The target was a haemolysin-type calcium binding-related domain-containing protein from Advenella, possibly a single domain of it. Its site combined a strand, helices and neighbouring loops, and presented both hydrophobic and charged side chains. The binder was a 122-residue nanobody, numbered here sequentially rather than by an antibody scheme.

Target sequence: MELVQSVSLFYGDDHDIASVRFHYSNGQTRQLDNVEAVKFMELVETESKRTDMDFTDPDSVRQHVANAYFHQ

Starting nanobody: QVQLVESGGGVVQAGGSLRLSCAASGSSFYILAMAWYRQAPGNVRRLVAAIFRLSGDTNYEDSVRGRFTISRDNAENTVSLQMNSLKPEDTAIYYCNVKLVDGRTFAFYDSWGQGTQVTVSS

Here is the predicted structure of the unmutated complex.
């Protein structure tokens, strides 16, 4: 099972998200651009409202939101 | 890092209005939500109103619902709180809060303003 090692945010003009890049433990990357990057951040916003998830552990959060976006 | 600049506090008579503003500046962060909290003497800091960046969803403390309106300007990273029909019990220090995602580490964190005094006299 490949683990999400990092998630990086890239901005365009006026603080809008342009891209989200995922790096996995095996060295592979995925990237979401434009509309897909915004949809990912919409999911992040929705997940941040949950009371049953610990948002102080970045590793768990990165893995959770990536799984939720790519695998439901 | 993020810097928050608050403005708009002051002294007003009961029934009056005030508008608070808070602008976030800096680099390498994504704003998830912006909010106002308040702290009256002898009490804990409590949420007054919050607004989410993308959805625009809002949340209000029951005691201010219908009197206070939170709004945002995403292009300027600014949140405002319009406070109408002010009461003496609204007297408190009001704090801007920003819920952030670090763009490099994806860590979630909060940043707080210095606070601005709102005093409502009867």
């Amino acid at each position: 099972m490949e683990l999400v090692q990092s998630v990086s945010l890239f901005y365009g003009d006026d603080h809008d998200i342009a891209s989200v890049r995922f790096h996995y433990s095996n060295g592979q990357t995925r990237q979401l651009d434009n509309v897909e990057a915004v949809k990912f951040m919409e999911l992040v916003e929705t997940e941040s409202k949950r009371t049953d998830m610990d948002f102080t552990d970045p590793d768990s959060v990165r893995q959770h939101v990536a799984n939720a976006y790519f695998h439901q | 890092q993020v810097q928050l600049v608050e403005s708009g506090g002051g002294v007003v008579q009961a029934g009056g209005s005030l508008r608070l503003s808070c602008a976030a500046s800096g680099s390498s962060f994504y704003i998830l939500a912006m909010a106002w909290y308040r702290q009256a003497p002898g009490n804990v800091r409590r949420l007054v109103a919050a607004i989410f960046r993308l959805s625009g969803d809002t949340n209000y403390e029951d005691s201010v619902r219908g009197r206070f309106t939170i709004s945002r300007d995403n292009a300027e990273n600014t949140v405002s709180l319009q406070m109408n029909s002010l009461k003496p019990e609204d007297t408190a220090i009001y704090y801007c809060n920003v819920k952030l995602v670090d763009g490099r580490t994806f860590a979630f964190y909060d940043s707080w303003g210095q606070g601005t005094q709102v005093t409502v006299s009867s």

All structures and binding outcomes were computational estimates, and none was measured. Each step was compared with the baseline, the best design up to that point, and its substitutions were discarded unless stated otherwise.

## Step 1: Positions 30, 32 and 106

Substituting Y to W at position 30, L to I at 32 and F to M at 106 was predicted to diminish binding. In CDR3, F106 had nestled among target V7, L9, F40, V44, V61, R62 and V65. The slimmer methionine no longer reached L9, V61 or V65, suggesting poorer filling of this largely hydrophobic pocket. In CDR1, W30 also lost a backbone hydrogen bond to target Y11, so the cause was not isolated.

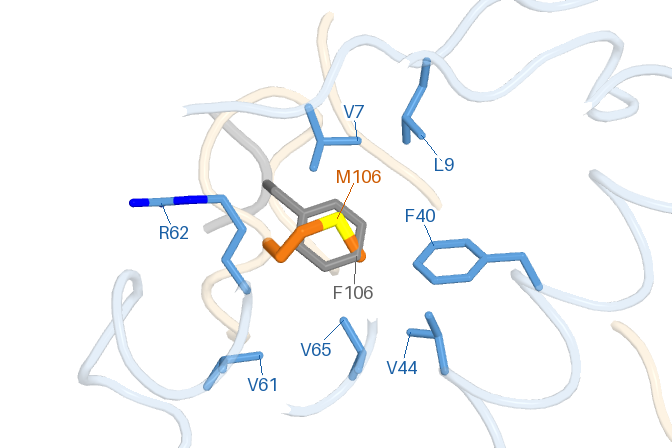
F to M at position 106 (old side chain gray, new orange) among target residues (blue) including L9, F40 and V61. Throughout, dashed lines are the polar contacts of just the one model drawn; a bond that most other predictions lack is treated as absent in the text.

## Step 2: Positions 52 and 57

Predicted affinity was far lower with F to E at position 52 and D to W at 57, both in CDR2. F52 had rested against target E45 and K49, while D57 formed a salt bridge with K49. No reliable pose emerged, plausibly because the changes removed that bridge and placed a negative charge beside E45.

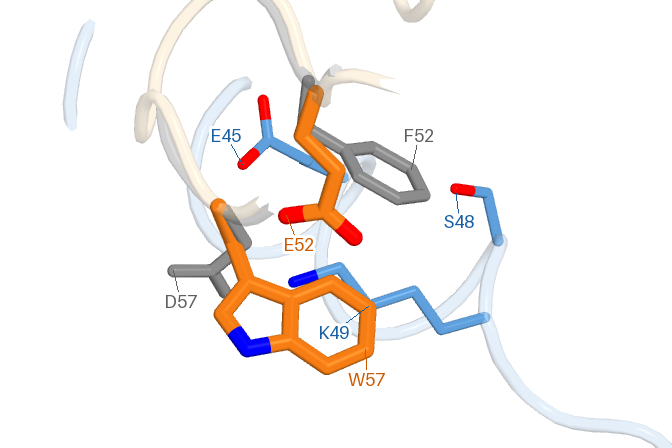
F to E at 52 and D to W at 57, overlaid on the baseline pose near target E45, S48 and K49.

## Step 3: Positions 55, 57 and 101

Together, S to N at position 55, D to T at 57 and V to H at 101 were predicted to be strongly deleterious. S55 had hydrogen-bonded to target E45, whereas V101 only grazed target L9. The variant could not be placed confidently, but neutral threonine could not have preserved the salt bridge to target K49.

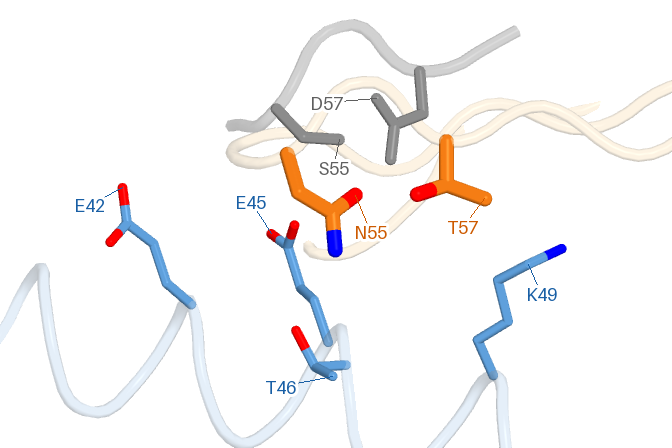
S to N at 55 and D to T at 57 beside target E42, E45, T46 and K49.

## Step 4: Positions 32 and 108

The modelled interaction became much weaker after L to N at position 32 and F to R at 108. L32 had contacted target E45, and F108 had covered target V44, F55 and V61. The new arrangement was uncertain, although charged arginine probably suited that nonpolar patch poorly.

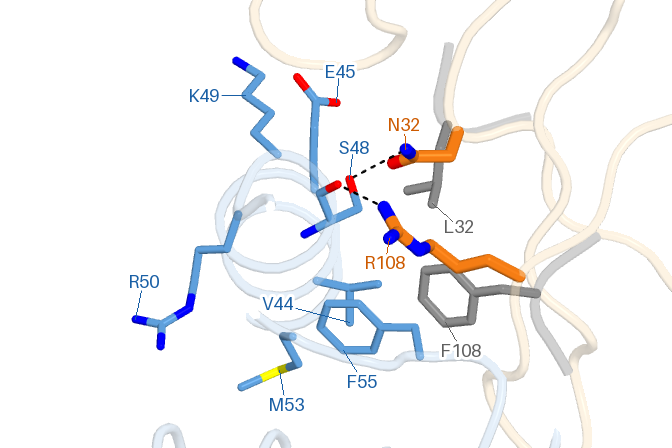
F to R at 108 and L to N at 32, with target residues including V44, E45 and F55.

## Step 5: Positions 52 and 108

Changing F to H at position 52 and F to L at 108 was predicted to be harmful. Histidine preserved the contacts with target E45 and K49, but leucine retained only target F55, suggesting that it was too small to span the patch. Binder Y30 also lost its backbone hydrogen bond.

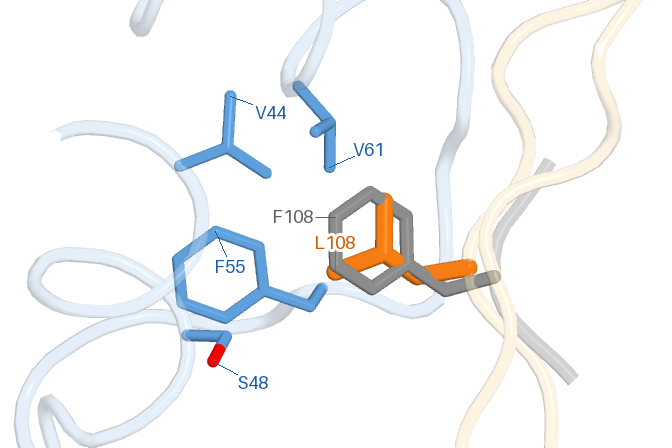
F to L at 108 beside target V44, S48, F55 and V61.

## Step 6: Positions 55 and 105

With S to N at position 55 and T to S at 105, predicted affinity was lower. S105 kept the backbone hydrogen bond to target R62, but N55 gave up serine's hydrogen bonding to target E45. This seemed the likelier cause, although binder A107 also lost contact with target P58.

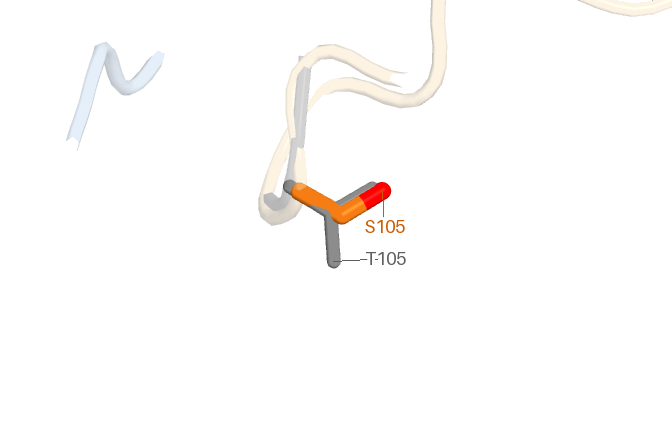
T to S at 105, with no target residue near enough to be drawn.

## Step 7: Positions 53, 103 and 105

Combining R to H at position 53, G to T at 103 and T to W at 105 was predicted to boost binding, and the variant became the baseline. T103 kept glycine's backbone pairing with target L9 and added packing against it, while binder R104 gained a backbone hydrogen bond to target S8. W105 still bonded through backbone to target R62. Closer engagement of the strand may have outweighed the lost hydrogen bonds from binder R53 to target H15 and from binder Y30 to target Y11, but no single substitution could be credited.

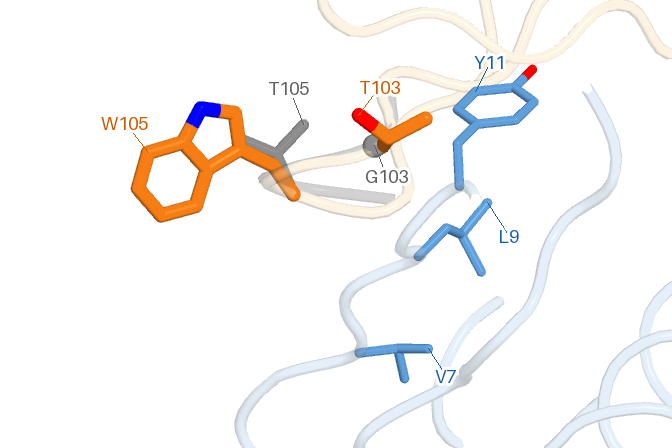
G to T at 103 and T to W at 105, with target V7, L9 and Y11.

## Step 8: Positions 106 and 108

Substituting F to L at position 106 and F to I at 108 was predicted to diminish binding sharply. Both rings had contacted target V44 and V61, and without them no dependable pose was found. Smaller aliphatic side chains presumably filled this surface inadequately.

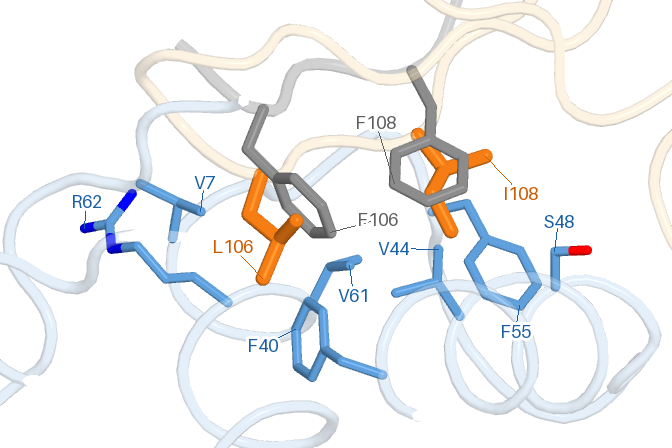
F to L at 106 and F to I at 108 among target residues including F40, V44, F55 and V61.

## Step 9: Positions 52, 101 and 103

F to G at position 52, V to L at 101 and T to G at 103 were jointly predicted to be very harmful. The glycines removed side chains that had lain against target E45 and K49, and against L9, respectively. They may also have loosened the loops, but the complex was too uncertain to tell.

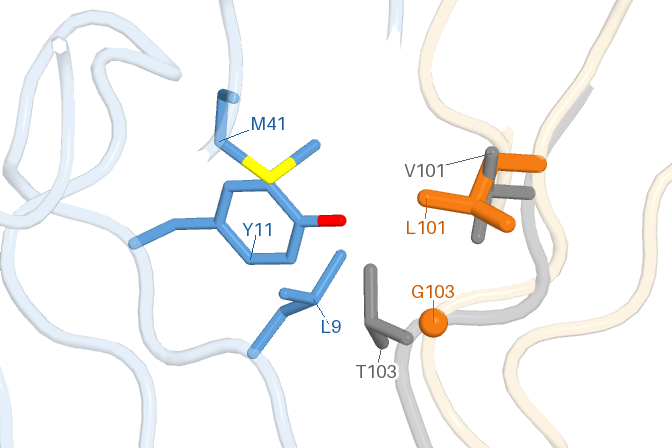
T to G at 103 and V to L at 101 near target L9, Y11 and M41.

## Step 10: Positions 52, 106 and 108

Predicted affinity fell steeply with F to M at position 52, F to A at 106 and F to L at 108. All three original rings had touched the target, and no credible pose remained. Alanine in particular would be expected to leave the pocket around target F40 and V61 largely empty.

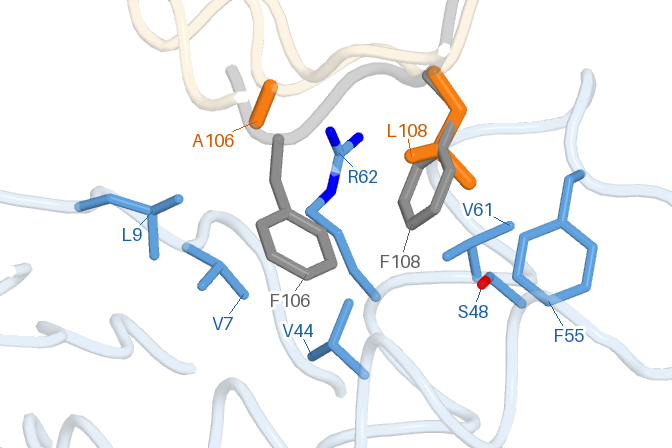
F to A at 106 and F to L at 108, overlaid on the baseline pose with target residues including L9, V44, F55 and V61.

## Step 11: Positions 52 and 104

After F to G at position 52 and R to S at 104, the modelled interaction was much weaker. G52 scarcely reached target E45, and S104 lacked the backbone hydrogen bond to target S8. The salt bridge between binder D57 and target K49 also disappeared, suggesting that a suitable side chain at 52 helped to position the lysine.

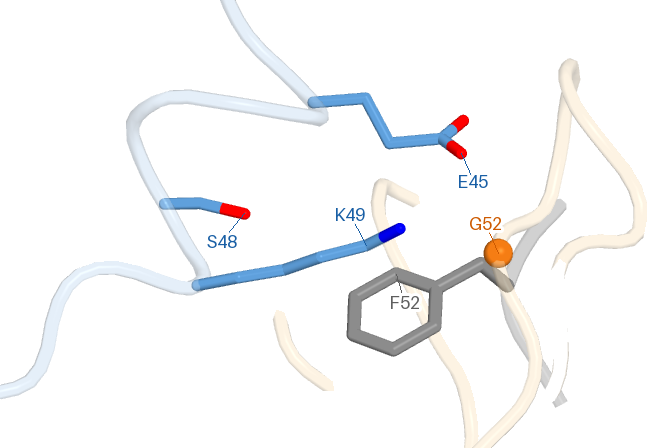
F to G at 52 beside target E45, S48 and K49.

## Step 12: Positions 32, 103 and 106

The set of L to Y at position 32, T to A at 103 and F to Y at 106 was predicted to be highly deleterious. L32 had only brushed the target helix, while T103 and F106 had both contacted target L9. Tyrosine's hydroxyl may have been costly to bury at 106, but the pose was too doubtful to confirm this.

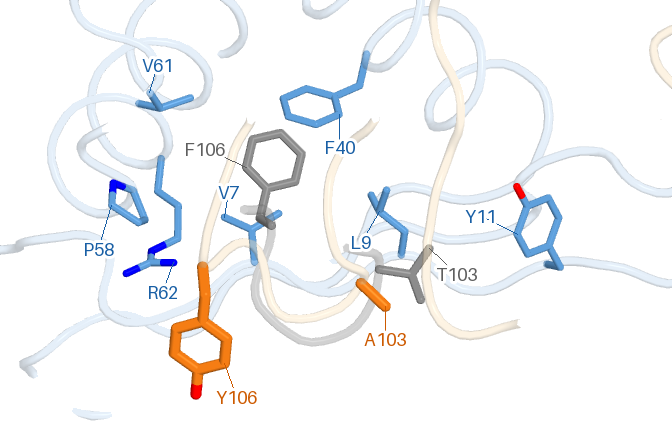
F to Y at 106 and T to A at 103, overlaid on the baseline pose with target residues including V7, L9 and F40.

## Step 13: Positions 31, 52 and 108

Far lower predicted affinity followed I to N at position 31, F to L at 52 and F to S at 108. I31 had made only marginal contact with target Y11. Although new contacts could not be assigned, small, polar serine was unlikely to replace the F108 ring against target V44, F55 and V61.

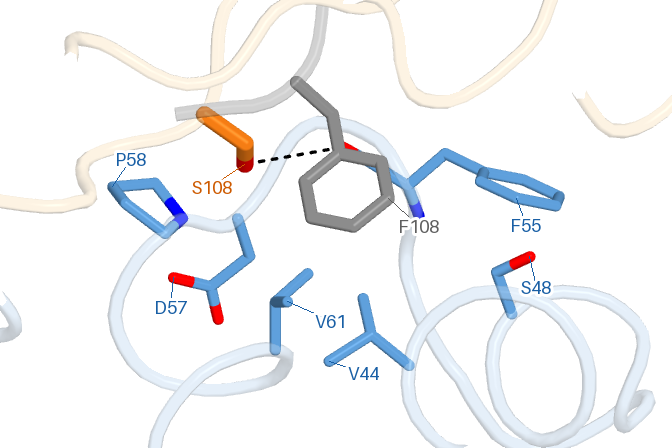
F to S at 108 with target residues including V44, F55 and V61.

## Step 14: Positions 52 and 105

Changing F to S at position 52 and W to T at 105 was predicted to be beneficial, and both substitutions entered the baseline. Serine stayed against target E45 and exchanged the ring's packing on target K49 for a hydrogen bond, which plausibly suited this charged surface. The restored T105 kept the backbone bond to target R62, while binder R104 lost its bond to target S8. The two contributions could not be separated.

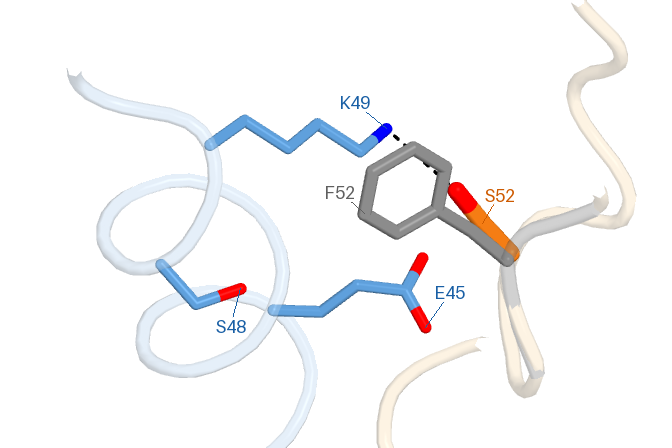
F to S at 52 beside target E45, S48 and K49.

## Step 15: Positions 30, 55 and 104

The modelled interaction weakened greatly with Y to V at position 30, S to R at 55 and R to W at 104. Y30 had lain across target Y11, I17 and M41, and S55 had bonded to target E45, whereas R104 was peripheral. No trustworthy pose resulted; valine may have been too short at 30 and arginine too bulky at 55.

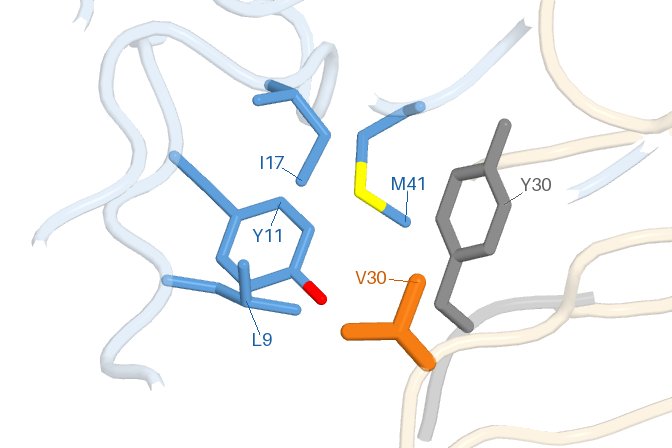
Y to V at 30 near target L9, Y11, I17 and M41.

## Step 16: Positions 52 and 106

S to Y at position 52 with F to L at 106 was predicted to be severely harmful. The substitutions removed the serine bonded to target K49 and the ring occupying the hydrophobic pocket. Either loss may have mattered, and the variant's placement remained unresolved.

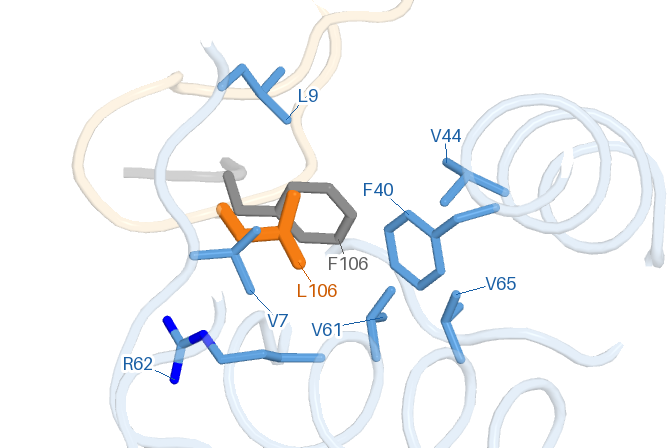
F to L at 106 among target V7, L9, F40, V44, V61, R62 and V65.

## The resulting design

The best design came from step 14 and differed from the start by F to S at position 52, R to H at 53 and G to T at 103. Its predicted binding was far stronger than that of the starting nanobody, and its interface was modelled with moderate confidence.

Final nanobody: QVQLVESGGGVVQAGGSLRLSCAASGSSFYILAMAWYRQAPGNVRRLVAAISHLSGDTNYEDSVRGRFTISRDNAENTVSLQMNSLKPEDTAIYYCNVKLVDTRTFAFYDSWGQGTQVTVSS

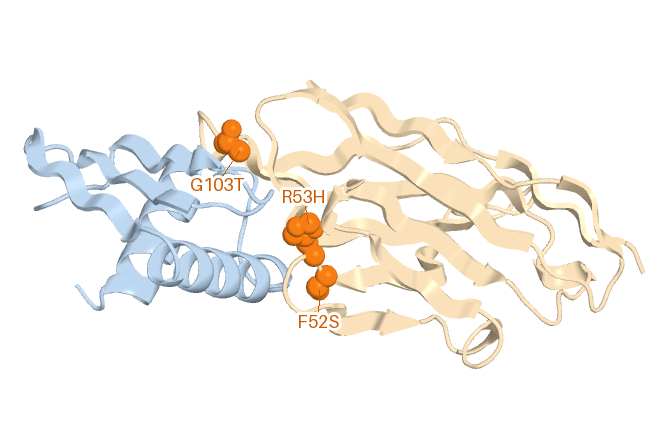
The final complex, with the target pale blue, the binder pale orange and side chains differing from the start as orange spheres.

In CDR3, the predictions favoured phenylalanine at both 106 and 108, covering the target's hydrophobic surface around V44 and V61, with threonine at 103 lying against the strand at L9. In CDR2, they favoured small hydrogen-bonding serines at 52 and 55 and an acidic residue at 57, facing target E45 and K49. Binder Y30 and L54 supplied further packing around target M41, although L54 was never varied.

Because substitutions were always made in groups, these preferences remained inferences. Every variant that replaced either CDR3 phenylalanine fared worse, whether the replacement was aliphatic, polar, charged or tyrosine. The predictions likewise disfavoured designs with glycine at 52, a larger side chain at 55, or no salt bridge from position 57 to target K49.